Engineer: The target is a bacterial allene oxide cyclase barrel-like domain-containing protein: MRRFLFFTRHTFVIAYALSIAACALEEPHTLITIADARVDKAQFIDTGESGDSVGDILAFDQPLLDTQKQKIGTNSGTCIRTRVGHSFQCQWTLSLEDGSIQVAGRELDQGASGISIVGGTGKYAGITGEMESVNNNDGTFTQTLRYWLR

The starting design is a 76-residue minibinder: MSKEELKELLKKKVKEFVEKYKNDPKFGKAAEGVKEALEGFLNGKDYFFKAVYLQNKYPEVAPEIEEILQLMLEIQ

Predicted structure:
């Protein structure tokens, strides 16, 4: 028993280190989607001064596609203009076959935006992670989710 | 049509829209907005949501703006 414990101590340390390394190597799931605002165009609701202004509301309900341009759901939500020519504060839902993913954050008028995954339903219950939203400038957005299910 | 011919048609359509509306008391800002959308398109910036904003704001000229927007999408 003492000889086995001595071997077990070295093996135990190696196994412990491997267990920690395995947890640190967990890769997120990746889901790449394309929101197509060209089909059901977003609506701007002018809530203040004429023209693009702080407080304006962007409302949208649009097809969500995969990388092969097949419809996989809908991309629906609202944004509020917080800085003219720069950004909106947004929340929206990716509605998919077996559940939904709720996201929220600041969307930039141009380029890439880091968006929080704030929750999910169905298959996505317990989702954590983040989404990159890239404005393609043609009425489409590439929305790349990197997430874990717990 | 080649992409260059389509771009020349696009510039012509935008010029016609601007000349039609630039002094209109209701749609002068729409003309300015369509010029900005063309500039965005030519410089690789967001032109789509500029056009959609104008269509929502100025529904009476939205069909003319739609024609311009569809031409931009065809070229890209």

Where do they meet?

Analyst: On target strands bearing Phe44 and Phe141, and on loops around Lys41, Gly51, Gln110 and Asn137. The binder approaches mainly with its third helix and the preceding loop. All structures and binding changes here are computed, with no measurement to confirm them. Each mutant is compared with its parent, the best binder so far.

Engineer: Does arginine in place of Tyr47 favour binding or disfavour it?

Analyst: Strongly disfavours it, by prediction. This loop tyrosine rests against target Asn137 and Asp138, and the mutant has no reliable placement. A flexible cation apparently cannot replace the ring, even beside an acid.

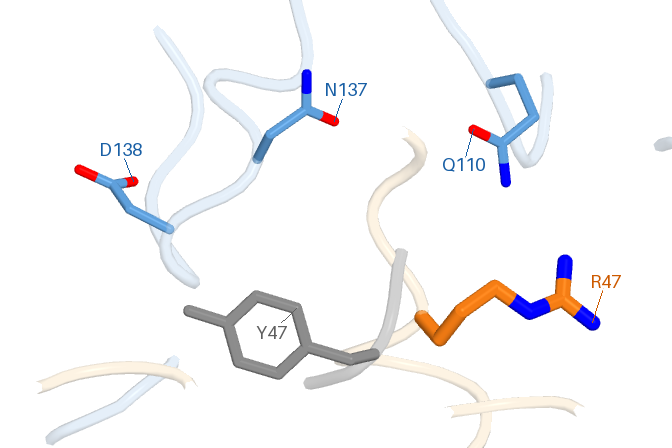
Arginine in place of Tyr47 near target Asn137 and Asp138, with the old side chain gray, the new orange and target residues blue. Throughout, dashed lines are the polar contacts of just the one model drawn; the text goes by what most predictions agree on, which may be fewer bonds.

Engineer: Do glutamate in place of Lys29 and leucine in place of Val52 weaken or strengthen the association?

Analyst: Neither, in the prediction, so the parent stays. Position 29, in the second helix, only grazes the target with either charge. Leu52, in the third, keeps target Lys41 and adds Ala42 without evident benefit.

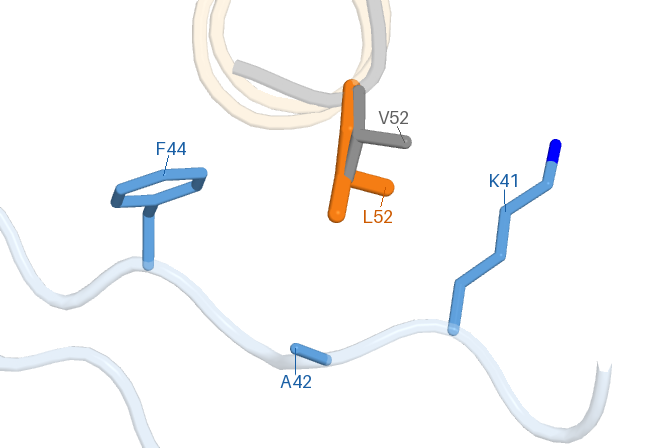
Leucine in place of Val52, with target Lys41, Ala42 and Phe44.

Engineer: How do leucine in place of Lys29 and proline in place of Tyr47 alter recognition?

Analyst: Predicted recognition worsens sharply, leaving no dependable complex. Lys29 is peripheral, so I suspect the proline, which removes the aromatic ring and constrains the loop.

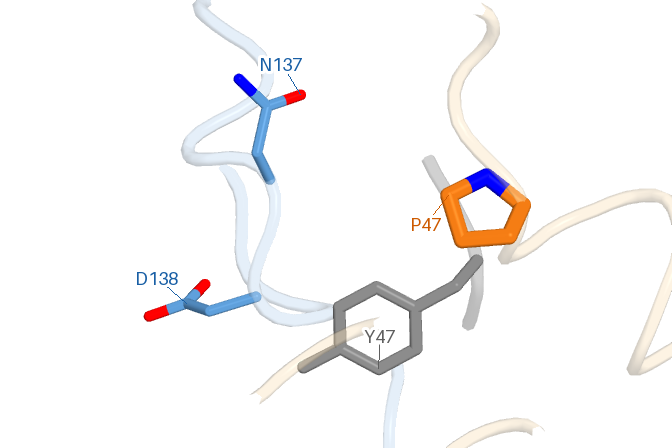
Proline in place of Tyr47, with target Asn137 and Asp138.

Engineer: Does leucine in place of both Gly44 and Tyr47 favour binding?

Analyst: It is predicted to disfavour it heavily, and the placement becomes uncertain. Gly44's backbone hydrogen-bonds to target Asn137. Leucine could distort that loop or poorly replace the neighbouring ring.

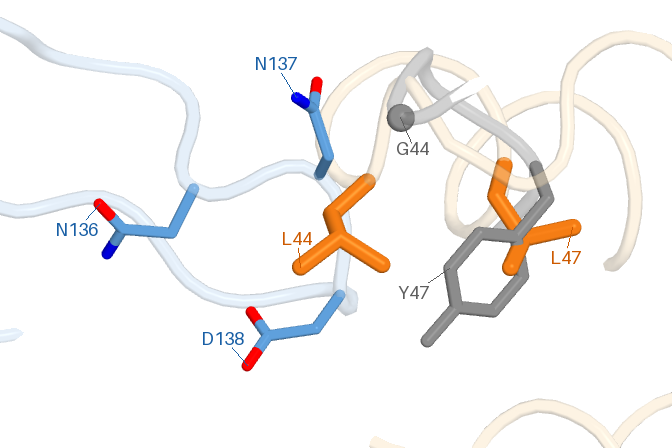
Leucines in place of Gly44 and Tyr47, overlaid on the parent's pose beside target Asn136, Asn137 and Asp138.

Engineer: Does glutamine in place of Asn56 weaken or strengthen the association?

Analyst: Strengthens it, in the model, and this becomes the parent. From the third helix, asparagine hydrogen-bonds to target Phe44's backbone. Glutamine keeps that bond and reaches the backbone of Ala42, plausibly thanks to its extra methylene.

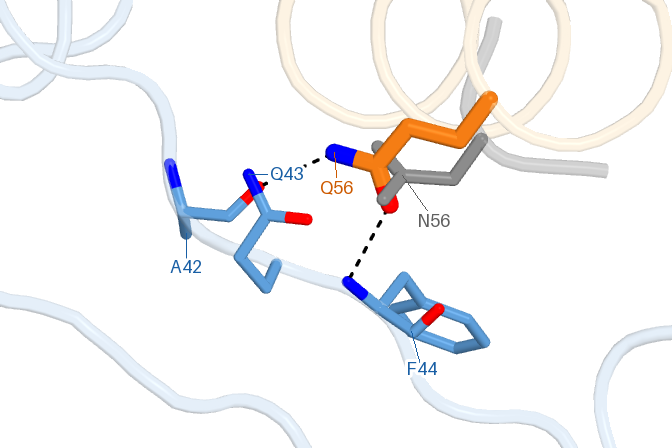
Glutamine in place of Asn56, with target Ala42, Gln43 and Phe44.

Engineer: How do arginine in place of Tyr47 and glutamate in place of Gln55 alter recognition?

Analyst: It is predicted to worsen greatly, with no trustworthy arrangement. Gln55 only skims target Lys41, and an acid there does not rescue the arginine swap, already damaging alone.

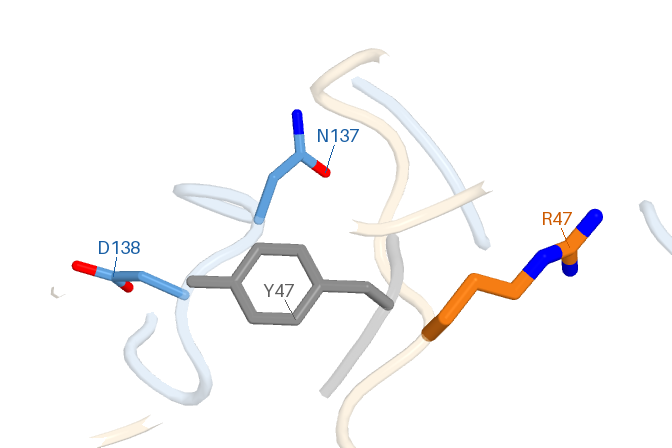
Arginine in place of Tyr47, with target Asn137 and Asp138.

Engineer: Do asparagine in place of Tyr47 and threonine in place of Lys57 favour binding?

Analyst: They markedly disfavour predicted binding, and no clear complex emerges. Asparagine lacks tyrosine's broad face, while threonine may be too short for Lys57's hydrogen bond to target Ser50. Either could matter.

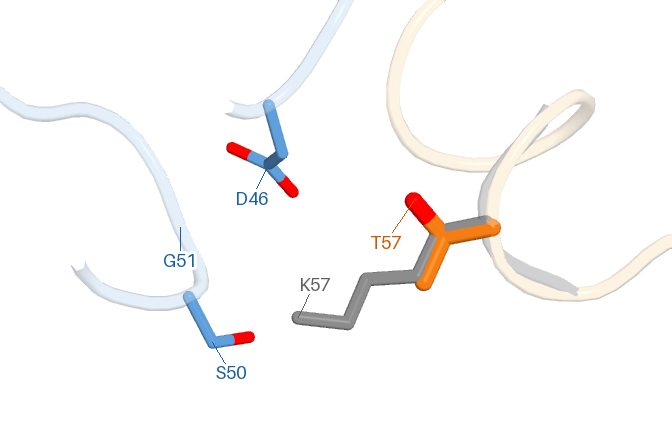
Threonine in place of Lys57, overlaid on the parent's pose near target Asp46, Ser50 and Gly51.

Engineer: Do leucine in place of Gly44 and tyrosine in place of Gln55 weaken or strengthen the association?

Analyst: Weaken it greatly, by prediction, leaving the pose unresolved. Both Leu44 mutants fare badly, hinting that the loop needs glycine's flexibility beside target Asn137, though neither isolates that swap.

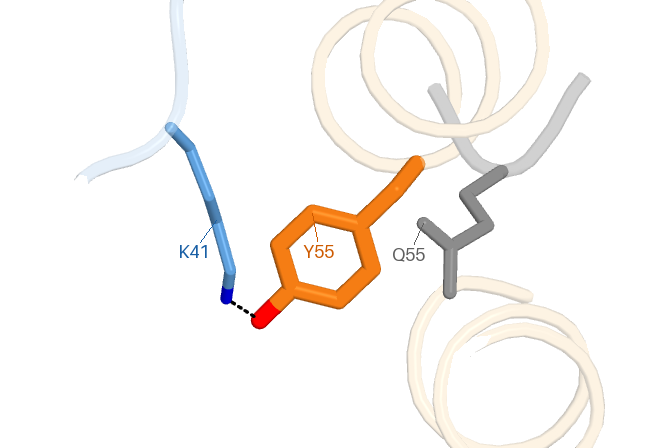
Tyrosine in place of Gln55, with target Lys41.

Engineer: How do alanine in place of Val52 and histidine in place of Gln76 alter recognition?

Analyst: Predicted recognition improves, and both carry forward. Alanine makes lighter contact with target Lys41, while the terminal histidine lies against target Asp138, as glutamine does. These contacts don't explain the gain.

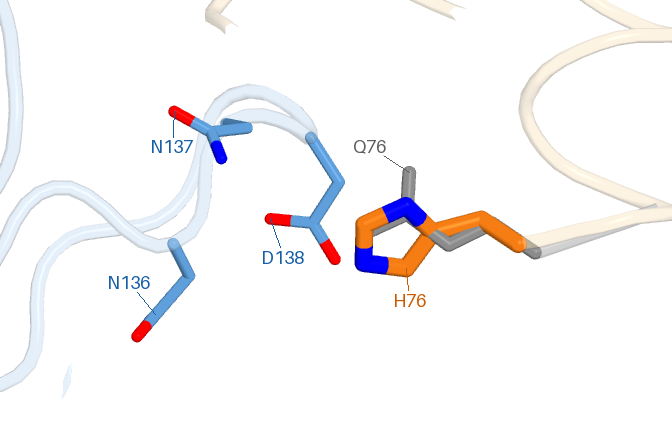
Histidine in place of Gln76, with target Asn136, Asn137 and Asp138.

Engineer: Does tyrosine in place of the binder's Asp46 favour binding or disfavour it?

Analyst: Strongly disfavours it, computationally, with no credible placement. This loop aspartate hydrogen-bonds to target Asn135, and its backbone to Gln110 and Asn137. A bulky ring probably disrupts that polar network.

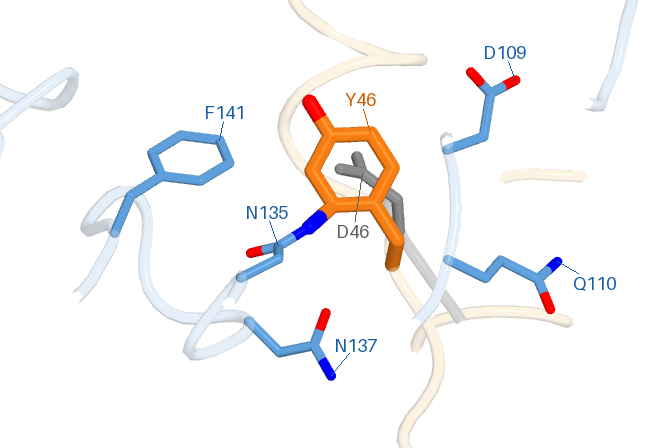
Tyrosine in place of Asp46, with target Gln110, Asn135 and Asn137.

Engineer: Do glutamate in place of the binder's Asp46 and arginine in place of Phe48 weaken or strengthen the association?

Analyst: The modelled association is much weaker and its geometry uncertain. Glutamate may overreach target Asn135. Phe48 nestles among target Ala37, Arg38, Lys41, Asp138 and Gly139, where arginine could meet repulsion. Their effects can't be separated.

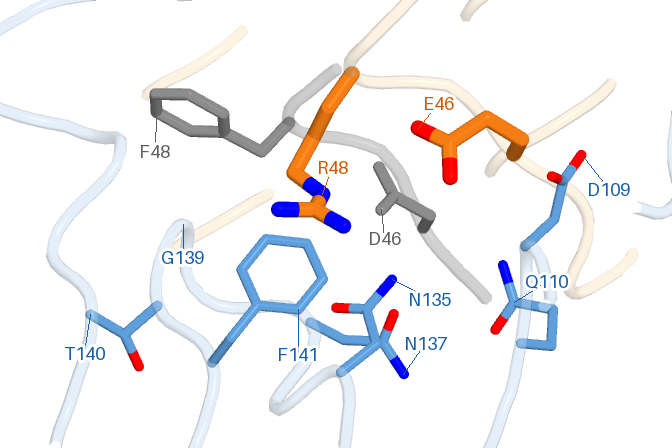
Glutamate in place of Asp46 and arginine in place of Phe48, with target Asn135, Asn137 and Phe141.

Engineer: How does tyrosine in place of both Phe48 and Leu69 alter recognition?

Analyst: It improves greatly in the prediction, giving a new parent. Tyr48 keeps most of phenylalanine's contacts and adds hydrogen bonds to the backbone of target Ala37 and Ala42. In the fourth helix, Leu69 only brushes target Lys41, whereas Tyr69 leans on it and bonds to target Asp138's backbone. Binder Leu73 gains contact with target Arg38, while Gln55 loses a bond to Lys41. Rings with anchoring hydroxyls seem to suit this spot, though neither swap earns sole credit.

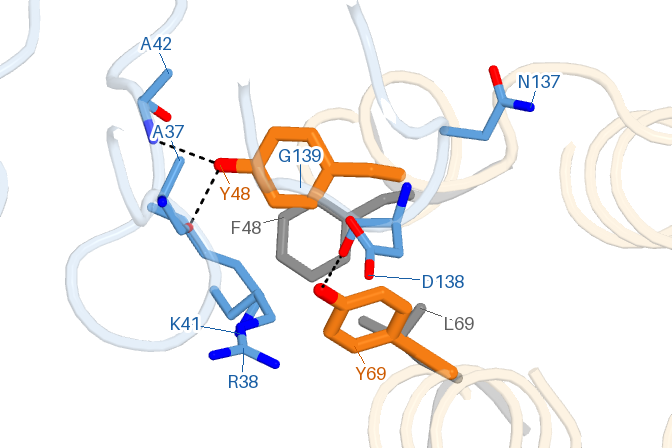
Tyrosines in place of Phe48 and Leu69, with target Ala37, Lys41, Ala42 and Asp138.

Engineer: Do leucine in place of Lys45 and glutamate in place of Ala52 favour binding?

Analyst: They are expected to disfavour it severely, with no settled pose. Lys45 lies along target Gln110, and Ala52 now sits against target Lys41 and Phe44. Burying an acid there may be costly, as may losing lysine's reach.

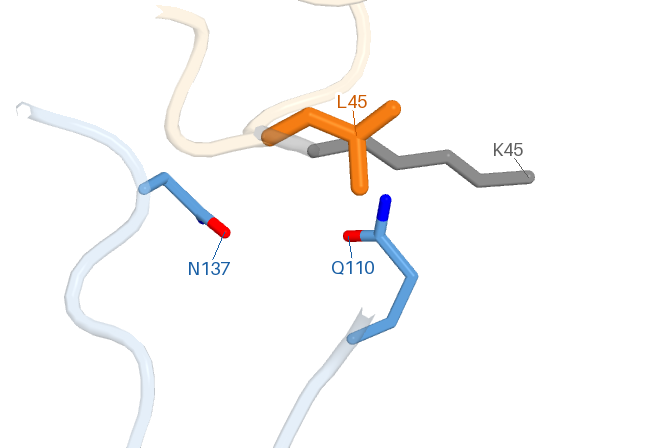
Leucine in place of Lys45, overlaid on the parent's pose near target Gln110 and Asn137.

Engineer: Do methionine in place of Lys45 and glutamate in place of Tyr47 weaken or strengthen the association?

Analyst: Weaken it substantially, by prediction, and the placement is unreliable. Methionine removes the charge beside target Gln110. Glutamate may repel target Asp138, but losing the ring is what all the Tyr47 mutants share.

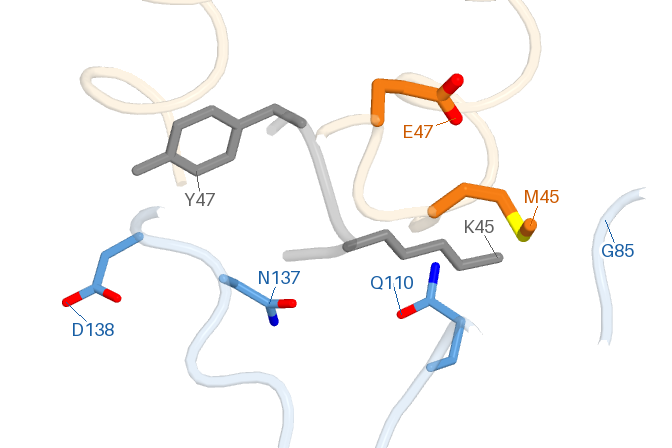
Methionine in place of Lys45 and glutamate in place of Tyr47, with target Gln110, Asn137 and Asp138.

Engineer: How do tyrosine in place of Phe49 and isoleucine in place of Glu66 alter recognition?

Analyst: Modelled recognition worsens sharply. Tyr49 keeps target Phe44 and Phe141 and adds Phe88, but brings a hydroxyl into greasy surroundings. Isoleucine forfeits the salt bridge to target Lys41, which also loses contact with binder Ala52 and Tyr69. Either swap could be responsible.

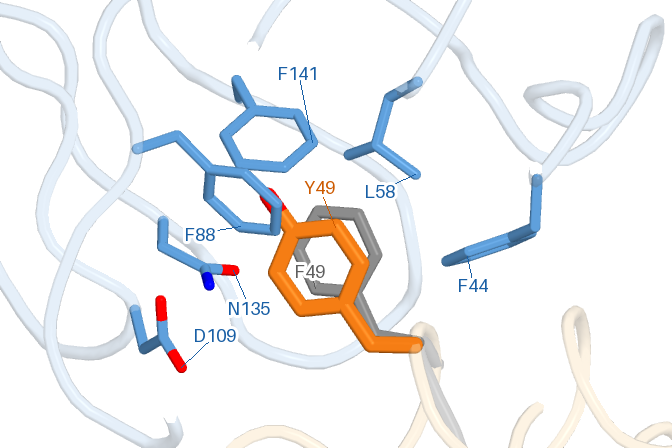
Tyrosine in place of Phe49, with target Phe44, Phe88 and Phe141.

Engineer: Do tryptophan in place of Tyr53 and phenylalanine in place of Tyr69 favour binding?

Analyst: They strongly disfavour predicted binding, leaving no convincing complex. Tyr53 covers target Phe44 and hydrogen-bonds to target Asp46 and Gly51's backbone, while Tyr69 bonds to target Asp138's backbone. Both swaps remove hydroxyls, a plausible cause, though tryptophan may also crowd the site.

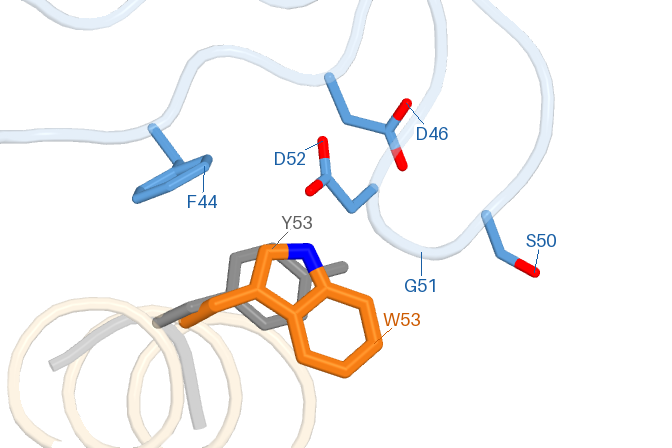
Tryptophan in place of Tyr53, with target Phe44, Asp46 and Gly51.

Engineer: Which design comes out best?

Analyst: The one carrying Tyr48, Ala52, Gln56, Tyr69 and His76, predicted to bind far better than the start, with a confidently modelled interface: MSKEELKELLKKKVKEFVEKYKNDPKFGKAAEGVKEALEGFLNGKDYYFKAAYLQQKYPEVAPEIEEIYQLMLEIH

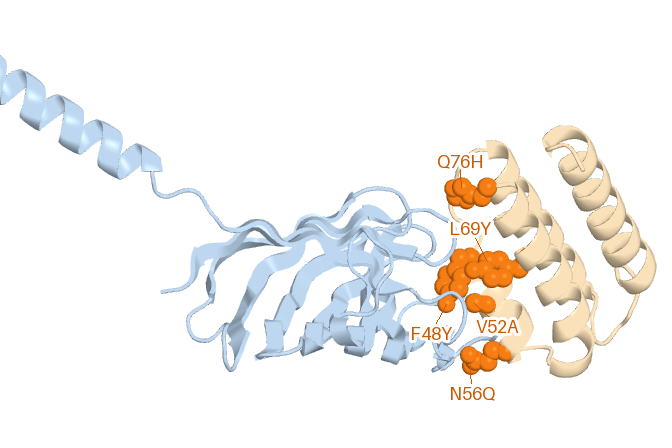
The final complex, with the target pale blue, the binder pale orange and changed side chains as orange spheres.

Engineer: What does this target want from a binder?

Analyst: The predictions favour a binder loop with Gly44, Lys45, a short acid at 46 and tyrosine at 47, facing target Gln110 and Asn135 to Asp138. They favour glutamine at 56 and tyrosines at 48, 53 and 69, all hydrogen-bonding to exposed target backbone. Binder Phe49 suits the target's aromatic patch, and Glu66 and a small residue at 52 suit target Lys41. Avoid replacing Tyr47's ring, enlarging binder Asp46, stripping those hydroxyls or breaking the salt bridge. Only the preferences at 46, 47 and 56 rest on single swaps; the others are inferred from pairs.